User: The target is a periplasmic heavy metal sensor from a Gemmatimonadota bacterium: MTRTIRLTMLALSLSAAPAFGQPVRTGNTQANRPALEQQFRERVAGLAQQRIGLSDAQMAQLEQSNARFGPQLNQLAAQERETRRQLRLEMTSPGEPNQQHVSDLLDRALQLQKQRIAIVEAEQKDLARFMTPVQRARYIALQQQFRRRAQELAGQNGAQRGAVGFQRRRLGLKKRP

The starting design is a 73-residue minibinder: MPSLSFFFFFWQIFSKLNDDAIDEVLDAYPKIESDSGDPDDDDIFEYLMDALIKVVSKSDDSDVEDLLDDFML

Predicted structure:
């Protein structure tokens, strides 16, 4: 699934795409969601490419690097989550925790952290082969921006779960002069 | 140390959204033109990515929650 998606990161030209701004696209009744998803992905990728300052060739290489390292990091993340889950289960179950099992889980967690550092280092070296340091910094800043936004929303959801709160998420309020 | 496989994780998360969530994300594009008389490319990008993050963040699908948690680490 993800492998086919990475091959289509080409910005749509204005010559073929219907103009956005069509009033109510007759949306779900035309129900070609896969085509709309493709247009959205290509638009977002093109805008990100522009913000980072990547050529088309550099963007293709970035997508290839993501396809190479992303699955490895995804598999590692699943192992980290399972290790954390097993530790929580051991520490919250009735009765006395199994000392050897906890020790093994802690060792596993450390080993997984070492593997993560190695993979991230290899990924950074791969990006450095075709991206300048400034381009890499812009890419990192873009990711940190969206990570901070995700963390912000998670904090709001946590506060709402603990108490009845009002949403304060007004997209674009600061932008309305 | 955060991963630099940003697009892989976002598109993986996007592929796991249900139809209603995907429709909410896809509707963001026409709304930015309606709400802003003259958006530039940076404004469009910020709005589209924020719309995606909002939809992902309110998902109750455990796979989506796991992927988002991994992204936030």
């Amino acid at each position: 699934m993800t492998r086919t998606i990475r091959l289509t990161m080409l910005a749509l030209s204005l010559s073929a795409a219907p103009a956005f701004g069509q009033p109510v696209r007759t949306g779900n009744t035309q129900a070609n969601r896969p085509a709309l998803e493709q247009q959205f992905r290509e638009r977002v990728a093109g805008l990100a490419q522009q913000r980072i300052g990547l050529s088309d060739a550099q963007m293709a290489q970035l997508e290839q690097s993501n396809a190479r390292f992303g699955p490895q990091l995804n598999q590692l993340a699943a192992q980290e989550r399972e290790t954390r889950r097993q530790l929580r289960l051991e520490m919250t179950s009735p009765g006395e925790p199994n000392q050897q099992h906890v020790s093994d889980l802690l060792d596993r967690a450390l080993q997984l952290q070492k593997q993560r550092i190695a993979i991230v280092e290899a990924e950074q070296k791969d990006l450095a082969r075709f991206m300048t340091p400034v381009q890499r910094a812009r890419y990192i800043a873009l990711q940190q921006q969206f990570r901070r936004r995700a963390q912000e929303l998670a904090g709001q959801n946590g506060a709402q779960r603990g108490a009845v709160g009002f949403q304060r998420r007004r997209l674009g309020l600061k932008k309305r002069p | 140390m955060p991963s630099l496989s940003f697009f892989f994780f976002f598109w993986q998360i996007f592929s796991k959204l249900n139809d209603d969530a995907i429709d909410e994300v896809l509707d963001a594009y026409p709304k930015i033109e309606s709400d802003s008389g003259d958006p530039d490319d940076d404004d469009i990008f910020e709005y589209l990515m924020d719309a995606l993050i909002k939809v992902v963040s309110k998902s109750d699908d455990s796979d989506v929650e796991d992927l988002l948690d991994d992204f936030m680490l």

How does it sit on the target?

Expert: All structures and binding effects here are predicted rather than measured. The binder's four helices lie against a helical site. Aromatic residues in helix 1, along with F45, L48 and M49 in helix 3, meet a hydrophobic surface that includes target F40, V44, L47, L142 and F146. Around it, binder aspartates and glutamates pair with target arginines.

User: Hypothetically, would the mutation S3→H make binding worse or better?

Expert: Neither, in the prediction. Serine in the binder's opening loop only grazes target L73, Q143 and R147, and histidine only grazes L73 and R116. Neither finds a firm partner, so the starting design stays.

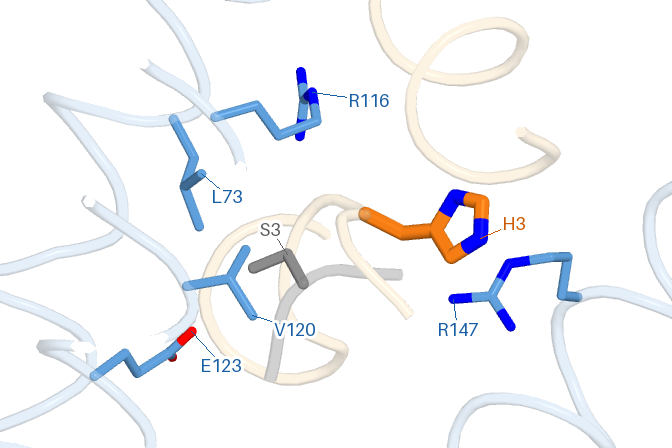
S3→H near target L73, R116 and R147, with the old side chain gray, the new one orange and target residues blue. The close-ups each come from a single predicted structure, whose polar contacts are dashed; the description keeps to bonds found in a majority of the models.

User: Give me a call on D41→E: keep, cut, or indifferent?

Expert: Cut; predicted binding worsens. In helix 3, aspartate forms a salt bridge with target R43, hydrogen-bonds to Q50 and rests against L47. Glutamate retains only the L47 contact. The charge is the same, so the extra methylene probably carries the carboxylate past its partners.

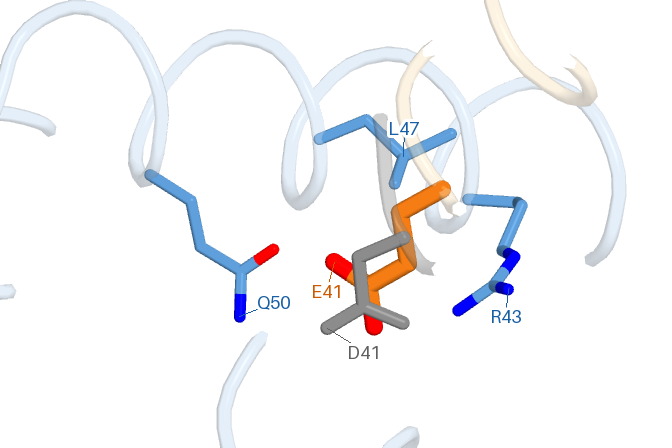
D41→E with target R43, L47 and Q50.

User: Could you say whether I22→F with L48→I is favourable?

Expert: The pair is predicted to be neutral, so it is not kept. In helix 2, phenylalanine adds target T29 and L36 to isoleucine's contacts with R33 and E37. In helix 3, the new isoleucine holds target F40 but loses V44, and binder D23 also loses its salt bridge to target R33. Gains and losses may cancel.

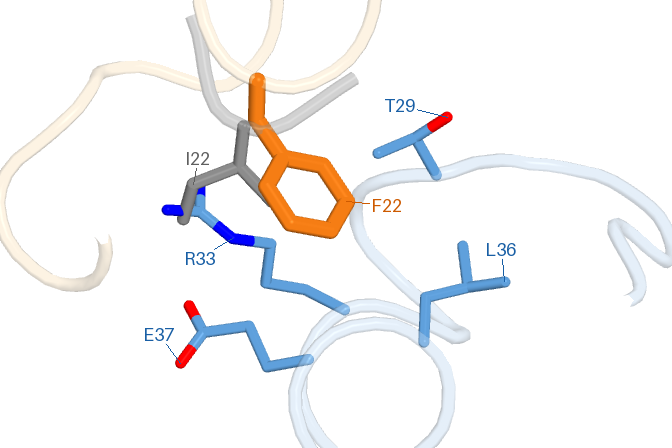
I22→F with target T29, R33, L36 and E37.

User: Does D23→A compromise recognition of the target?

Expert: Yes, predicted recognition suffers, and the mutation is dropped. Alanine cannot replace this helix 2 salt bridge to target R33, and merely brushes T29. The binder shifts, and its D19 no longer lies against R33. The previous candidate loses the same bridge without a net penalty, so the repositioning may be part of the cost.

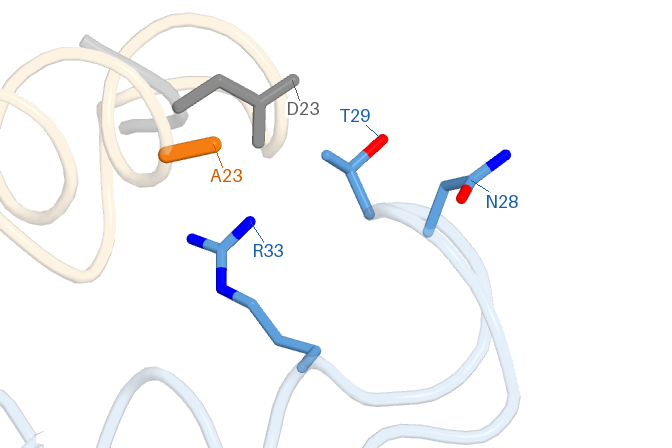
D23→A with target N28, T29 and R33.

User: Would S57→V make binding worse or better?

Expert: Better, by prediction, and this becomes the best design so far. Serine in helix 3 touches target L153 and makes a backbone hydrogen bond to N157. Valine preserves both and also reaches A154, plausibly because a nonpolar side chain suits that leucine and alanine patch. Binder D60 also gains a salt bridge to target R161, and binder E65 settles against target R169.

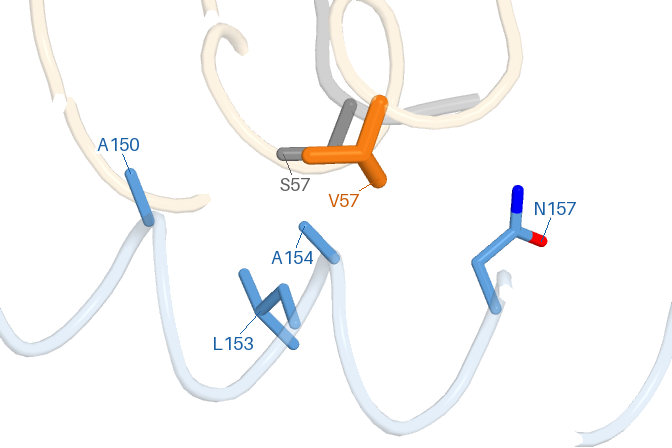
S57→V with target A150, L153, A154 and N157.

User: What is your call on F9→L with F71→Y, added to V57?

Expert: Cut; computed binding worsens. F9 in helix 1 rests on target L73 and N74, whereas the smaller leucine just skims N74. In helix 4, F71 lies against target F146, R147 and A150; tyrosine keeps F146 and the backbone hydrogen bond to R147 but loses the other packing. Either mutation could be responsible.

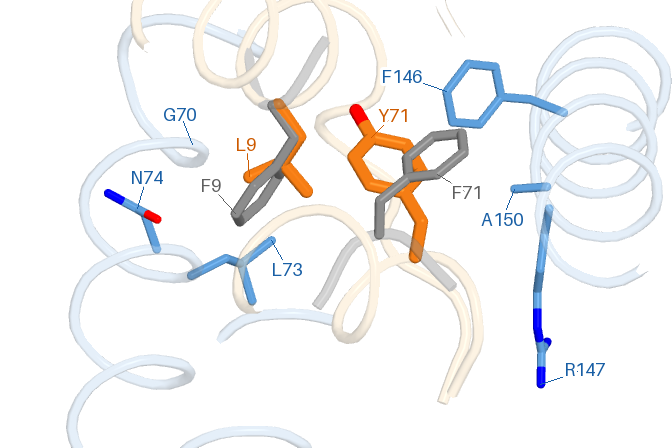
F9→L and F71→Y with target L73, N74, F146, R147 and A150.

User: Is S3→H favourable now that V57 is present?

Expert: It is again predicted to be neutral, and is left out. Serine's glancing contacts give way to a hydrogen bond between the histidine's backbone and target Q143. That bond does not use the imidazole ring, which fits a position where the side chain matters little.

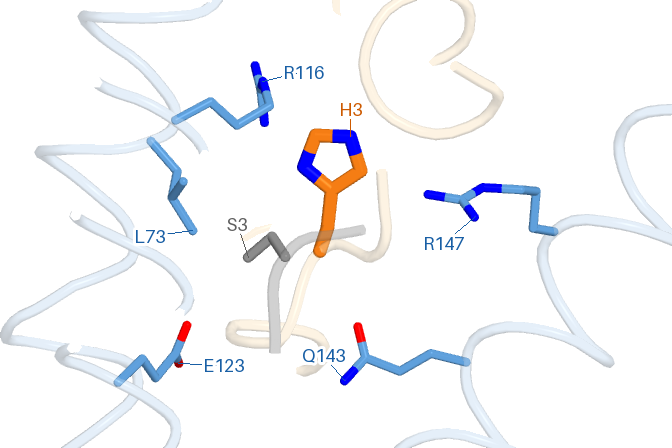
S3→H with target L73, R116, E123, Q143 and R147.

User: Does W11→Q with F14→Q compromise recognition?

Expert: Yes, modelled recognition is compromised, so the pair is discarded. In helix 1, W11 covers target R41 and V44, while F14 covers E37, F40 and R41. Glutamine makes no lasting contact at 11 and only faint ones at 14. Broad rings probably suit this surface, including the aliphatic stem of R41, better than flexible amides, though their separate contributions are unknown.

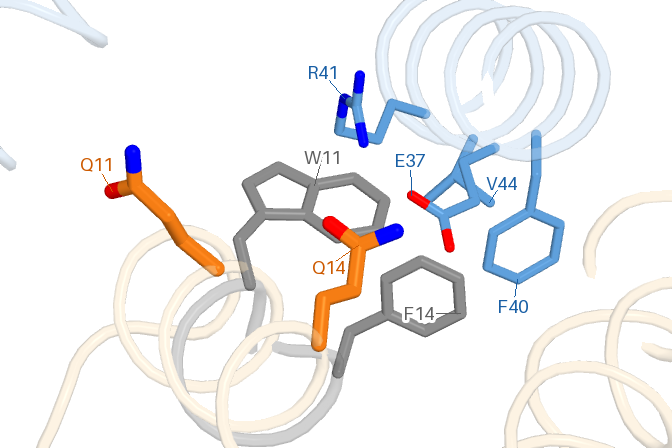
W11→Q and F14→Q with target E37, F40, R41 and V44.

User: Would D50→N with E65→D leave binding better or worse?

Expert: Worse in the prediction, so neither stays. Asparagine in helix 3 still touches target R149, but a neutral hydrogen bond replaces the salt bridge. In helix 4, the shorter aspartate keeps its bridge to target R169 without lying along the side chain as glutamate does. Lost charge, lost reach or both could explain it.

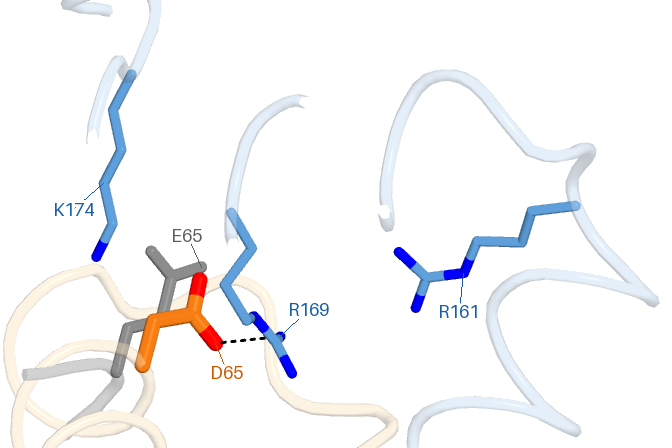
E65→D with target R161, R169 and K174.

User: Keep, cut, or indifferent on D50→E with S59→T?

Expert: Indifferent; predicted binding is flat, and the best design so far stands. Glutamate preserves the salt bridge to target R149, suggesting that binder position 50 accepts either acid, unlike 41. Loop residue S59 scarcely reaches target R161, and threonine has no consistent contact, so little seems at stake there.

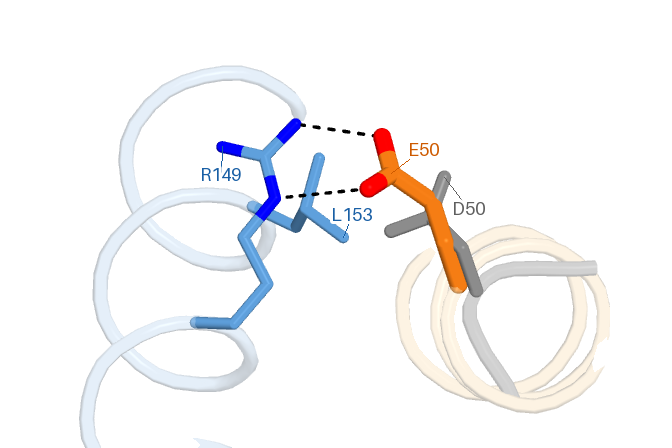
D50→E with target R149 and L153.

User: Could you say whether L4→P with F8→T is favourable?

Expert: No, it is predicted to be unfavourable and is set aside. Loop residue L4 nestles against target E123, Q124, L127 and I140, with backbone hydrogen bonds to E123 and Y139. Proline, which restricts the backbone and lacks an amide hydrogen, only brushes target L73 and Q143. In helix 1, F8 lies on target N66, G70, P71 and N74, with a backbone bond to N66, while threonine makes only faint contact. Both positions lose their hold.

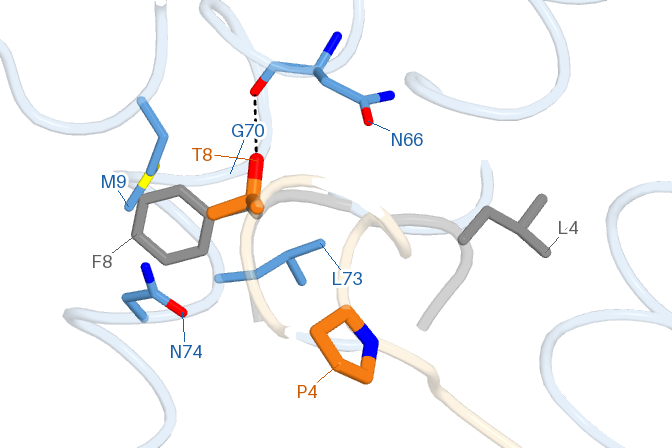
L4→P and F8→T near target N66, G70, L73 and N74, with the old binder laid onto the new pose.

User: Does P2→G with F8→T compromise recognition?

Expert: No, predicted recognition improves, making this the best design so far. P2 only grazes target V120 and R147, whereas glycine forms a backbone hydrogen bond to R116, perhaps because the loop can bend more freely. T8 gives up most of phenylalanine's contacts but sits against target G70, and binder Q12 gains a hydrogen bond to target N74. Since F8→T appears in both candidates, the accompanying loop mutation seems to make the difference, but threonine's own effect is unresolved.

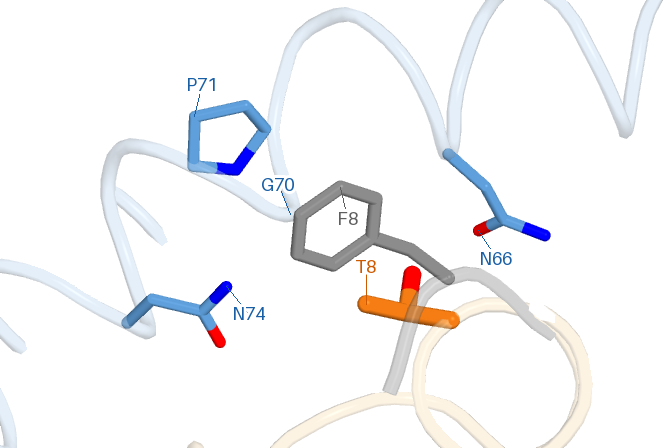
F8→T with target N66, G70, P71 and N74.

User: With G2, T8 and V57 in place, would F9→Y plus F71→Y make binding worse or better?

Expert: Much worse, as modelled, so both are dropped. Neither ring at binder position 9 has a stable target contact now. Y71 keeps phenylalanine's contacts with target F146 and R147 and even adds a hydrogen bond to the Q143 backbone. Elsewhere, binder G2 loses its bond to target R116, F6 its bond to Q143, and F10 its contact with F40. The contacts at the mutated positions do not explain so large a drop.

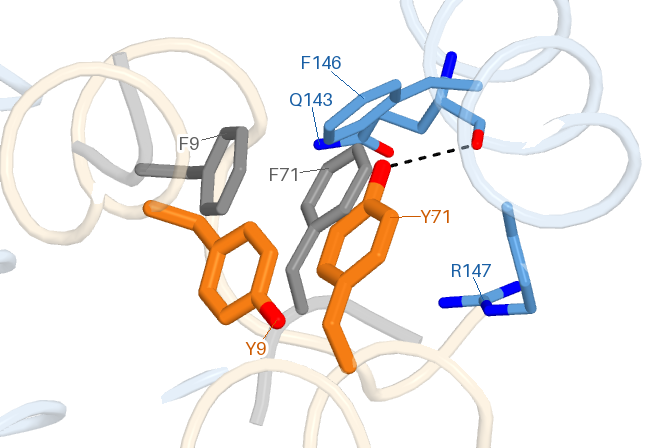
F9→Y and F71→Y with target Q143, F146 and R147.

User: Give me a call on I53→L with D69→E.

Expert: Keep; predicted binding improves, giving a new best design so far. In helix 3, leucine retains target R149 and A150 but gives up isoleucine's contacts with F146 and L153. In helix 4, D69 has no regular partner, while glutamate lies against target R81 and R84 and forms a salt bridge with R84. Binder F71 also regains target A150. The longer acid's reach is an appealing explanation, but the mutations come together, so neither can take the credit.

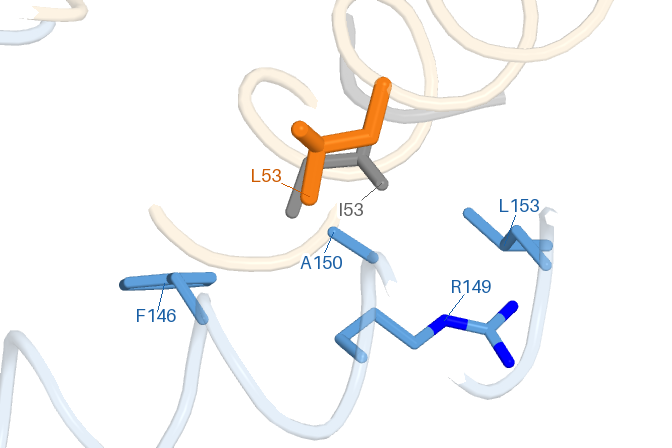
I53→L with target F146, R149, A150 and L153.

User: Is F6→M with M72→T a favourable change?

Expert: No, the prediction is unfavourable, and neither is kept. Methionine in helix 1 meets the same target residues as F6, namely L142, Q143 and F146, though a flexible chain may fill that space less well than a ring. In helix 4, threonine keeps M72's contacts with target A150 and Q151 but loses A154. Binder F10 also comes away from target F40 and R41. The cost cannot be assigned to one mutation.

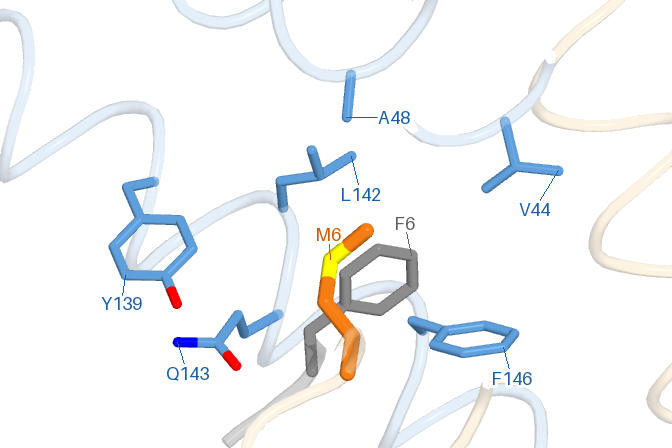
F6→M with target V44, A48, Y139, L142, Q143 and F146.

User: Which design is best overall?

Expert: The one carrying P2→G, F8→T, I53→L, S57→V and D69→E. It is predicted to bind far better than the start, with a confidently modelled interface: MGSLSFFTFFWQIFSKLNDDAIDEVLDAYPKIESDSGDPDDDDIFEYLMDALLKVVVKSDDSDVEDLLEDFML

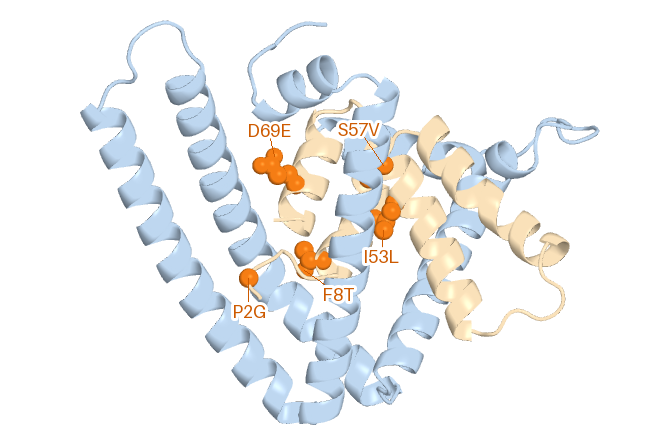
The final complex, with the target pale blue, the binder pale orange and side chains that differ from the start as orange spheres.

User: What does this target want from a binder?

Expert: The predictions favor a hydrophobic centre ringed by acids. Binder F6, F7, F10, F14, F45, L48 and M49 cover the surface around target F40, V44, A48, L142 and F146, with W11 alongside. Toward target A150 to A154, they favor nonpolar side chains: valine at binder 57, with L53, F71 and M72 nearby.

The acids need suitable reach. Binder D23 pairs with target R33, and D41 with R43, where aspartate fares better than glutamate. Either acid at binder 50 meets target R149, while binder E65 and E69 reach target R169 and R84. In the opening loop, the best design has glycine at 2, and position 3 accepts serine or histidine.

The predictions argue against removing the acid at 23 or lengthening the one at 41. On evidence from paired mutations only, they also discourage glutamines at 11 and 14, proline at 4, changing F9 and F71 together, F6→M with M72→T, and D50→N with E65→D.